# Reading mutations in a minibinder for a DUF4142 protein

The target, a DUF4142 domain-containing protein from Paracoccaceae: MIRKVTCAVFLGLSSILAGCGEPTEPSFAMKNEIVELDLHSLVRGQSNELLSMTEALQKNASRSFSSPRKLSETLEESIVQMDQIHMNLPTLLADQDVEIAAMRQAVADKTTSKSLLKARYEAMRAYRTALIQSLDSSAGRTSQTLRALQASERPDLMPLMQDAKILSRDLNAARTMIQMQM

The starting binder, 73 residues long: MDRRIRRLEKVLDRIEKDLASGDRYRDRKKIEFFLIYARELIESLIAEGVDVSEYRRRYRRLRAEFRRQVARE

Folding the sequences together gives this model.
């Protein structure tokens, strides 16, 4: 029964407030989760930060990797961001599927309309499509950076090629995960 | 390399935790997606020559347990 208290892994979703016990800045959060984490907005924000970071990789590459320290830092930050996206994505996609299933049941029970279900389904697909497009853009920038690293043949940058390969694979895996549910 | 192993460990830990949960439908969908991700991580590491035999065995045990829970329902 000890396991039943794990409630706050991902969200500020209102189910259980006990999970935020720490600093207790919780005066407002305890009051019914008014500050809820919106996982949709969180993941979109993460993907947008990734776009900025992979743009910075591209710029460094276009300047012949004039800042190897910045390259290393940005690659590491990007990989950490992908870590977060990968840990959030399964929950995000599952929550969307559950919502659609619940609306299908409500249509069958005649407590909502087919047009409302269609609108929510299409909003979900638009969100997933936009997220895929964002990840694809970051993947393209990462691939260009990796190719430039390979072409540079600079021994001091070779360790960073592994990080670029990791980032590229993380981006493709996230896209694939979303596409499998389209 | 070490980073991707840590990530794989976290994913497998999450699958195991979710398999112990009581919310079948919501947890089933989440577990399915985490199993897909674990498989992709394992395959990627194998393709690069990394020895992940221990993690692959754990993945298979967790997948089998998941399938048993689905079959009982």
């Amino acid at each position: 029964m000890i396991r039943k208290v794990t409630c706050a892994v991902f969200l500020g979703l209102s189910s259980i407030l006990a999970g935020c016990g720490e600093p207790t800045e919780p005066s407002f959060a305890m009051k019914n989760e008014i500050v809820e984490l919106d996982l949709h907005s969180l993941v979109r924000g993460q993907s947008n930060e990734l776009l900025s970071m992979t743009e910075a990789l591209q710029k460094n590459a276009s300047r012949s990797f004039s800042s190897p320290r910045k390259l290393s830092e940005t690659l590491e930050e990007s990989i950490v961001q992908m870590d977060q996206i990968h840990m959030n994505l399964p929950t995000l996609l599952a929550d969307q599927d559950v919502e659609i299933a619940a609306m299908r049941q409500a249509v069958a029970d005649k407590t909502t309309s087919k047009s409302l279900l269609k609108a929510r389904y299409e909003a979900m697909r638009a969100y997933r499509t936009a997220l895929i497009q964002s990840l694809d853009s970051s993947a393209g920038r990462t691939s260009q950076t990796l190719r430039a690293l390979q072409a540079s043949e600079r021994p001091d940058l070779m360790p960073l090629m592994q990080d670029a390969k990791i980032l590229s694979r993380d981006l493709n895996a996230a896209r694939t995960m979303i596409q499998m549910q389209m | 390399m070490d980073r991707r192993i840590r990530r794989l460990e976290k994913v497998l830990d999450r699958i195991e935790k979710d398999l112990a949960s009581g919310d079948r439908y919501r947890d089933r969908k989440k577990i399915e997606f985490f199993l897909i991700y674990a498989r992709e991580l394992i395959e990627s590491l194998i393709a690069e020559g990394v020895d992940v035999s221990e993690y692959r065995r754990r993945y298979r045990r967790l997948r089998a347990e998941f399938r048993r829970q689905v079959a009982r329902e």

The site is a helical surface running from target E76 to A101 and from Q162 to Q181. It mixes acidic residues (D83, D95, D97), nonpolar ones (M87, P90, M177) and the basic R169. However plausible they look, the structures and binding effects here all come from computation, not measurement.

Each step mutates the baseline, the best binder so far. Mutations always refer to the binder.

## Step 1: R3E/Y37Q

For binding to the target, is the R3E/Y37Q variant an upgrade or a downgrade?

Prediction: a downgrade. Position 3, in helix 1, reverses its charge, and position 37, in helix 2, loses its aromatic ring. Neither the starting binder nor the variant docks convincingly, so contacts cannot explain the drop.

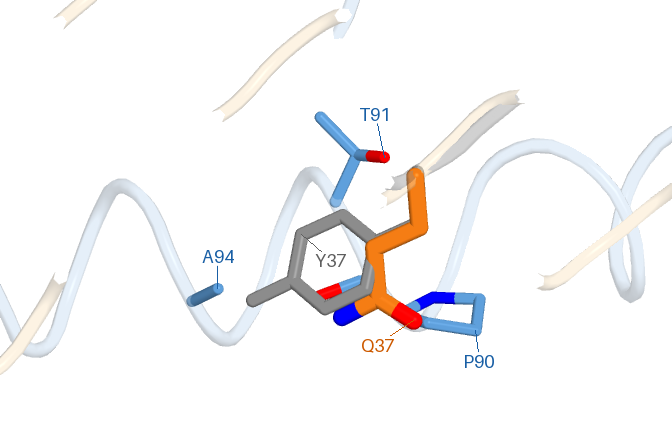
Y37Q near target P90, T91 and A94, with the old binder laid onto the new pose; the old side chain is gray, the new one orange and the target blue. These views use one predicted model apiece and draw its polar contacts as dashes; some don't hold up in repeat predictions, and the text doesn't count them.

## Step 2: Y25F/R39Q

Is Y25F/R39Q harmful or helpful?

Prediction: neither, apparently. Helix 2 gives up a hydroxyl and a positive charge, and the binder's placement stays uncertain. The starting sequence remains the baseline.

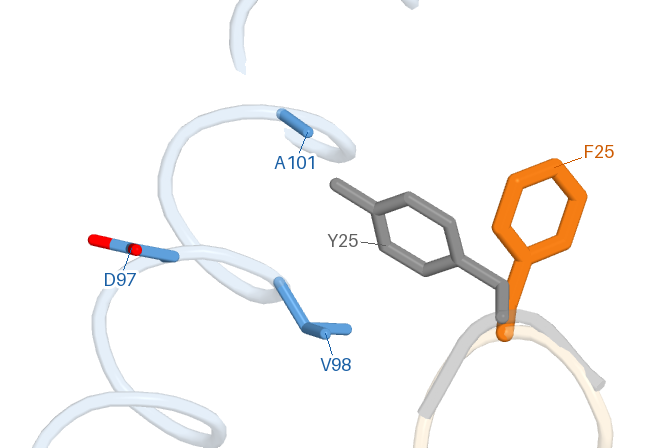
Y25F with target D97, V98 and A101.

## Step 3: K29P/E48I

Is the K29P/E48I variant a weaker or stronger partner for the target?

Prediction: weaker, it appears. Again there is no reliable pose to interpret. Proline may disrupt helix 2, but the switch from acid to hydrocarbon at 48 could also matter.

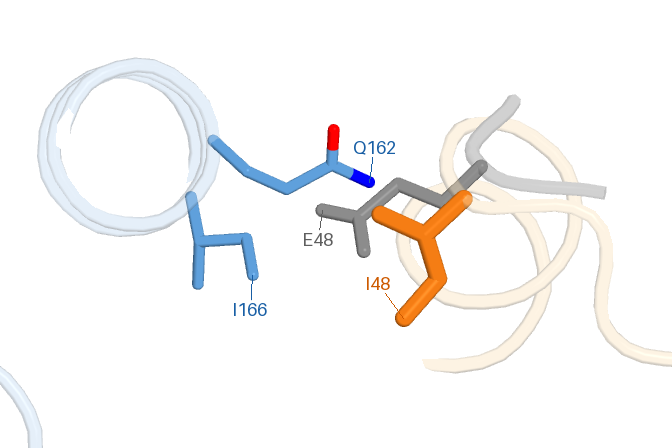
E48I near target Q162 and I166, with the old binder laid onto the new pose.

## Step 4: R14Q/F33N

Is R14Q/F33N an upgrade or a downgrade?

Prediction: a large upgrade, and a defined pose emerges. In helix 2, N33 rests on target P90 and hydrogen-bonds to its backbone and to target Q181. In helix 1, Q14 only grazes target M87. An amide can make directional bonds that phenylalanine cannot, which may help seat the binder, though the mutations are not tested apart. Both enter the baseline.

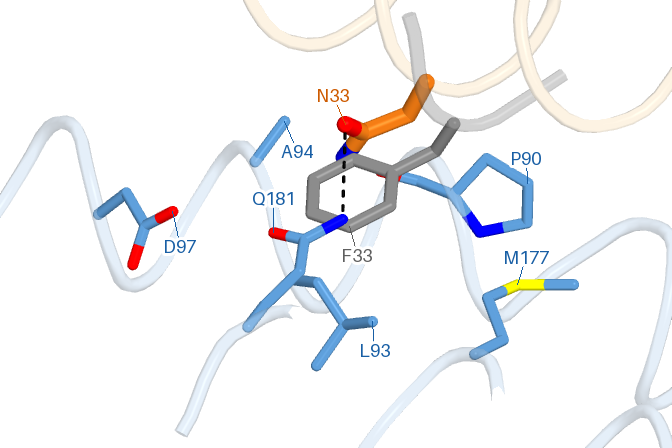
F33N with target P90, M177 and Q181.

## Step 5: R7D/D27Y

Does R7D/D27Y harm or help?

Prediction: it apparently does great harm, and the pose is no longer reliable. In the baseline, R7 of helix 1 forms salt bridges with target D83 and D170, so an aspartate there would probably be repelled. Removing binder D27 from beside the like-charged target D95 sounds useful, but does not rescue the variant.

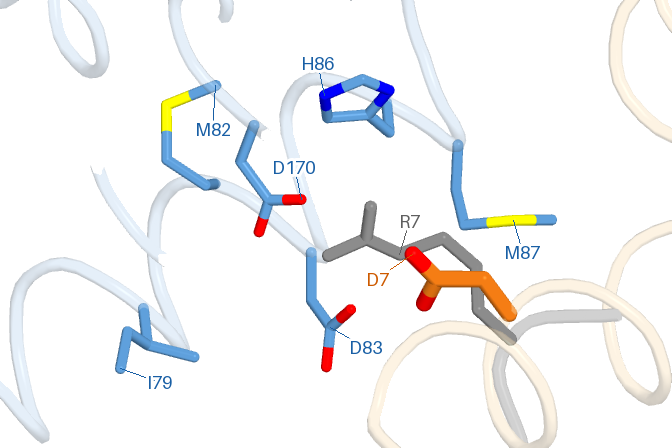
R7D near target D83 and D170, with the variant laid onto the earlier pose.

## Step 6: R3G/K30Q

Does R3G/K30Q make a weaker or stronger partner?

Prediction: far weaker, it appears. Baseline R3 lies against target I79, and K30 against target T91; the variant finds no settled position. Glycine removes a side chain and tends to loosen helices, a possible cause that cannot be separated from K30Q.

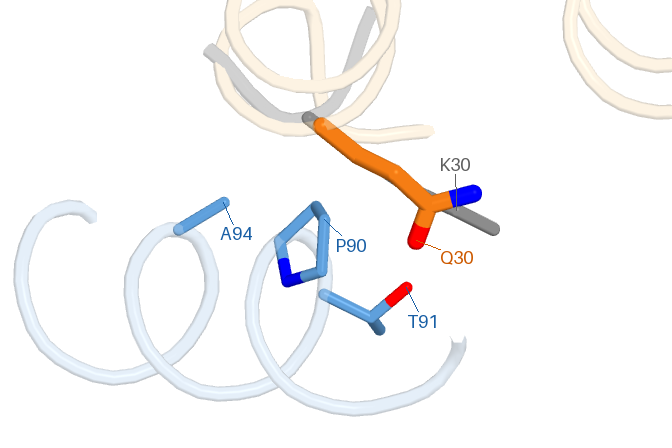
K30Q near target P90, T91 and A94, with the variant laid onto the earlier pose.

## Step 7: R7D/Y37H

For binding, is R7D/Y37H an upgrade or a downgrade?

Prediction: a steep downgrade, with no dependable pose. Baseline Y37 hydrogen-bonds to target H86 and packs against it and M177, a surface that histidine might cover less well. R7D again puts an acid opposite acids, and its recurrence makes it a suspect.

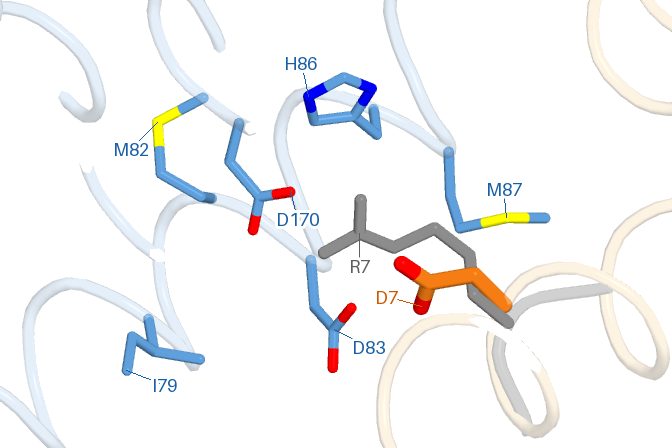
R7D near target D83, H86 and D170, with the variant laid onto the earlier pose.

## Step 8: Y25A/K29S

Is Y25A/K29S harmful or helpful?

Prediction: very harmful, apparently. Baseline Y25 has no consistent target contact, and A25 just brushes target V98. S29 touches target A94, as K29 does. These contacts do not account for so large a loss.

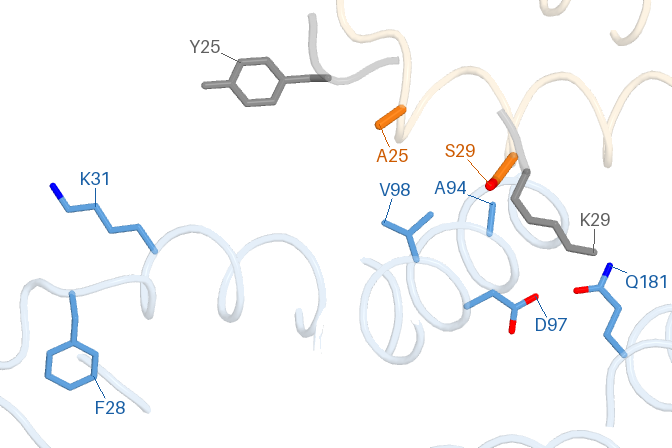
Y25A/K29S with target A94, D97 and V98.

## Step 9: N33L/F34M

Is the N33L/F34M variant a weaker or stronger partner?

Prediction: much weaker, it appears. L33 packs against target P90, L93, M177 and Q181, but cannot make asparagine's hydrogen bonds. M34 keeps F34's contact with target P90 and loses M87. The pose shifts: binder Y25, K29 and K30 gain contacts, while K10 and V11 leave target M87. Added nonpolar contact seems a poor exchange for the original fit.

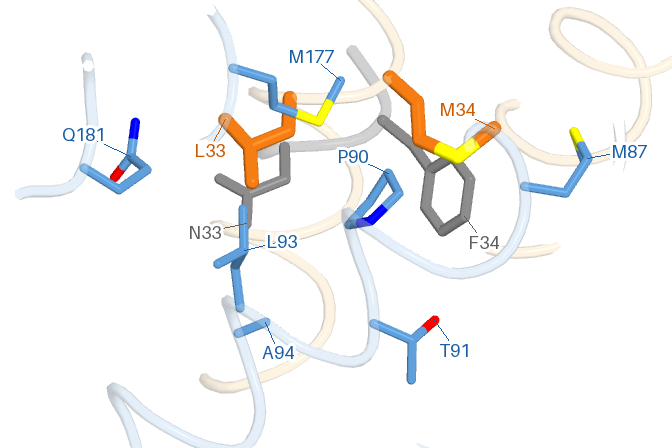
N33L/F34M with target M87, P90, M177 and Q181.

## Step 10: K10P/K30S

Is K10P/K30S an upgrade or a downgrade?

Prediction: a major downgrade, leaving the pose in doubt. Baseline K10 leans on target M87, and K30 on target T91. Proline lacks the backbone NH that a helix needs, so damage to helix 1 is plausible, although serine may contribute.

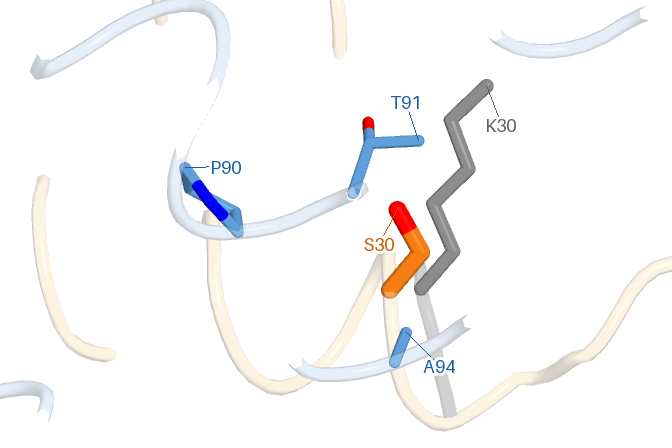
K30S with target P90, T91 and A94.

## Step 11: Y37F/E48D

Does Y37F/E48D harm or help?

Prediction: it apparently helps a great deal. F37 gives up tyrosine's hydrogen bond to target H86, still packs on H86 and M177, and adds P90, A173 and A174. This largely nonpolar patch may suit a ring without a hydroxyl. Farther along helix 2, the shorter D48 keeps the salt bridge to target R169 and gains a hydrogen bond to Q162. Binder N33 now reaches target M177, while V11 leaves M87. The mutations join the baseline together, and either could drive the gain.

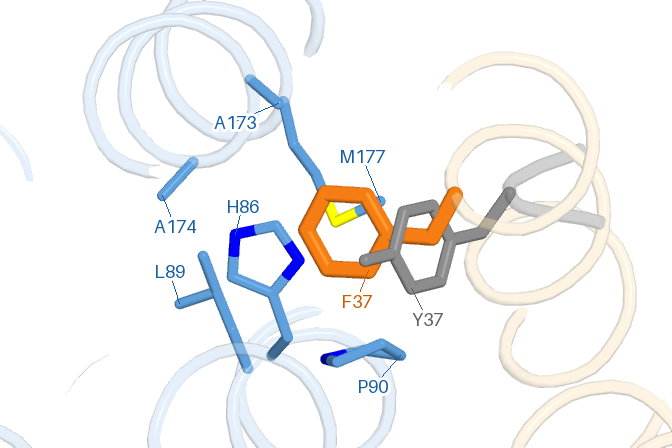
Y37F with target H86, P90, A173, A174 and M177.

## Step 12: R26Y/N33D

Does R26Y/N33D make a weaker or stronger partner?

Prediction: far weaker, it appears, and no longer clearly docked. Aspartate resembles asparagine in shape, but cannot donate a hydrogen bond to the backbone carbonyl of target P90. That may be the cause, though replacing R26, which rests on target V98, could be too.

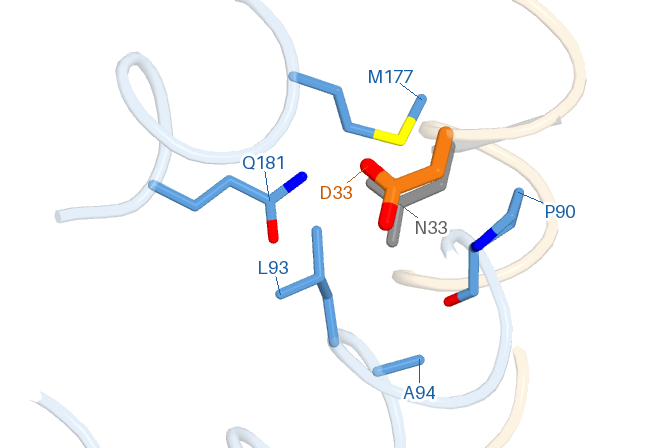
N33D near target P90, M177 and Q181, with the variant laid onto the earlier pose.

## Step 13: S21Y/N33Y

For binding, is S21Y/N33Y an upgrade or a downgrade?

Prediction: a large downgrade. Loop position 21 has no lasting target contact with either side chain. Y33 spreads onto target L93 and A94 and hydrogen-bonds to D97, but N33's bonds to P90 and Q181 are gone, as is the one from binder S44 to target R169. As in step 9, bulk at 33 seems no substitute for a small amide.

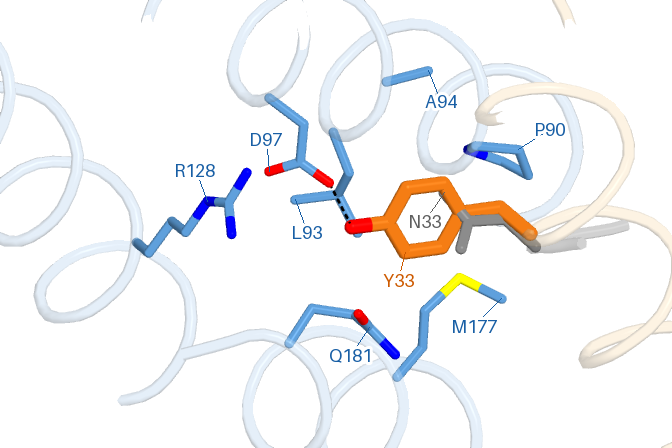
N33Y with target P90, L93, A94, D97 and Q181.

## Step 14: R4K/F34M

Is R4K/F34M harmful or helpful?

Prediction: very harmful, apparently, with no trustworthy pose. Baseline R4 packs on target I166 near the like-charged R169, and lysine keeps that charge. Flexible methionine may cover target M87 and P90 less well than F34's ring, which would fit step 9, but F34M is never tested alone.

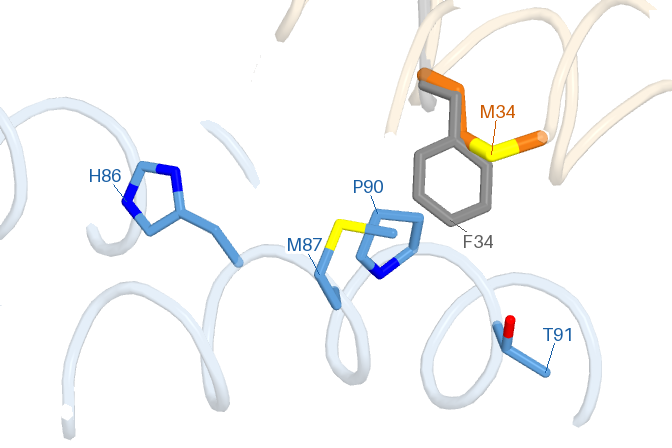
F34M near target M87 and P90, with the variant laid onto the earlier pose.

## Step 15: R7S/D48E

Is the R7S/D48E variant a weaker or stronger partner?

Prediction: much weaker, it appears, and its placement is uncertain. Serine is probably too short to replace R7's packing on target D83 and H86, and it cannot form salt bridges. Restoring E48 may also cost the hydrogen bond to target Q162.

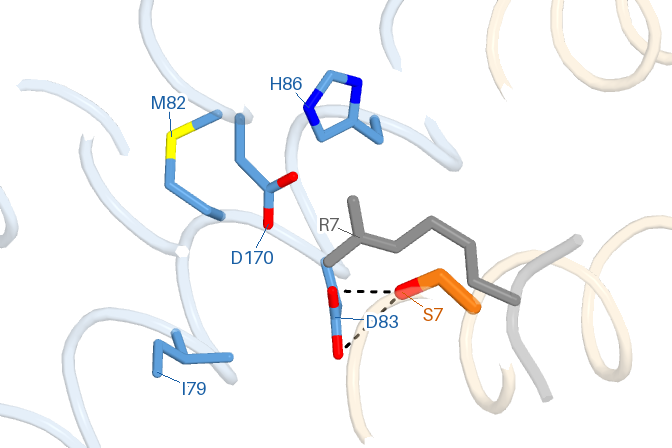
R7S with target D83, H86 and D170.

## Step 16: R7H/K30A

Is R7H/K30A an upgrade or a downgrade?

Prediction: an upgrade. H7 gives up the salt bridges to target D83 and D170 and packs against D83 and M87; binder Q14 now settles on M87 too. A30 only skims target P90, T91 and A94, whereas K30 packs on T91. So neither positive charge is indispensable. Histidine may supply packing that aspartate and serine cannot, and alanine favors helices, but their shares are unknown. Both enter the baseline.

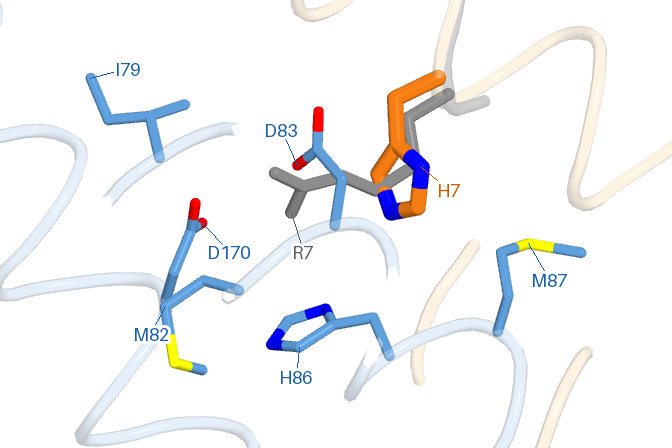
R7H with target D83, M87 and D170.

## Step 17: E40Q/S44D

Does E40Q/S44D harm or help?

Prediction: neither, apparently. In helix 2, position 40 has only glancing contact with target A173 either way. D44 trades serine's hydrogen bond to target R169 for packing and a salt bridge, perhaps adding little because binder D48 already pairs with that arginine. The baseline stays.

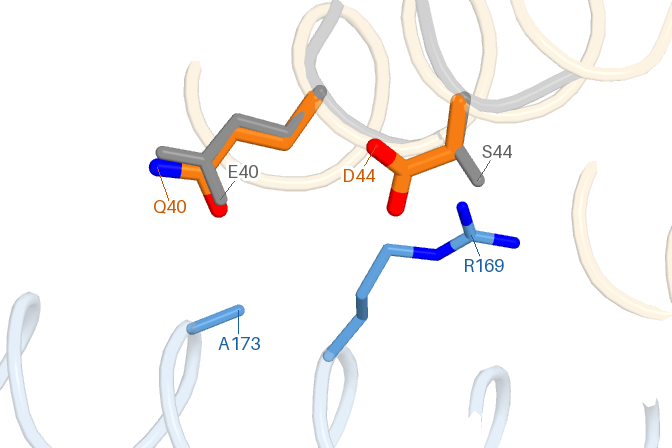
E40Q/S44D with target R169 and A173.

## What the target wants

The best design comes from step 16, carries R7H/R14Q/K30A/F33N/Y37F/E48D and is predicted to bind far better than the start: MDRRIRHLEKVLDQIEKDLASGDRYRDRKAIENFLIFARELIESLIADGVDVSEYRRRYRRLRAEFRRQVARE

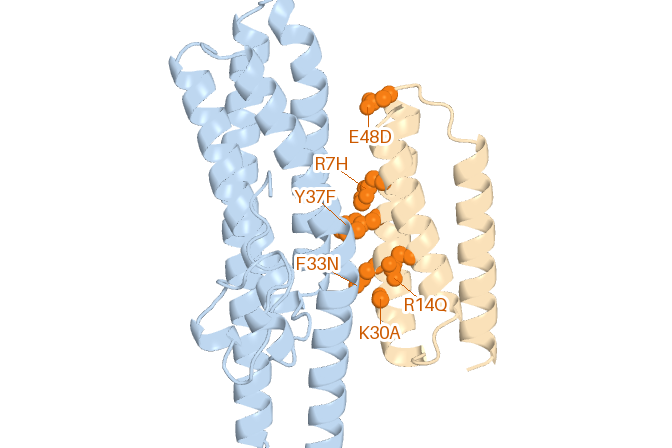
The final complex, with the target pale blue, the binder pale orange and side chains that differ from the start as orange spheres.

The predictions favor a nonpolar center on helix 2, anchored by a small amide. Binder N33 hydrogen-bonds to target Q181 and the P90 backbone. Around it, F34 covers target M87 and P90, I36 meets M177, and F37 fills the patch formed by H86, P90, A173, A174 and M177. From helix 1, H7, K10 and Q14 gather on target M87, while position 30 can be as small as alanine.

At the edges, the modelled interface pairs opposite charges: binder R3 with target E76, R26 with D95, K29 with D97, and the short acid D48 with R169.

Because every mutation comes with a companion, the cautions are inferences. The predictions disfavor aspartate or serine at 7, bulky or acidic residues at 33, methionine at 34, polar replacements at 37, trimming 25 and 29 together, and proline or glycine within the helices.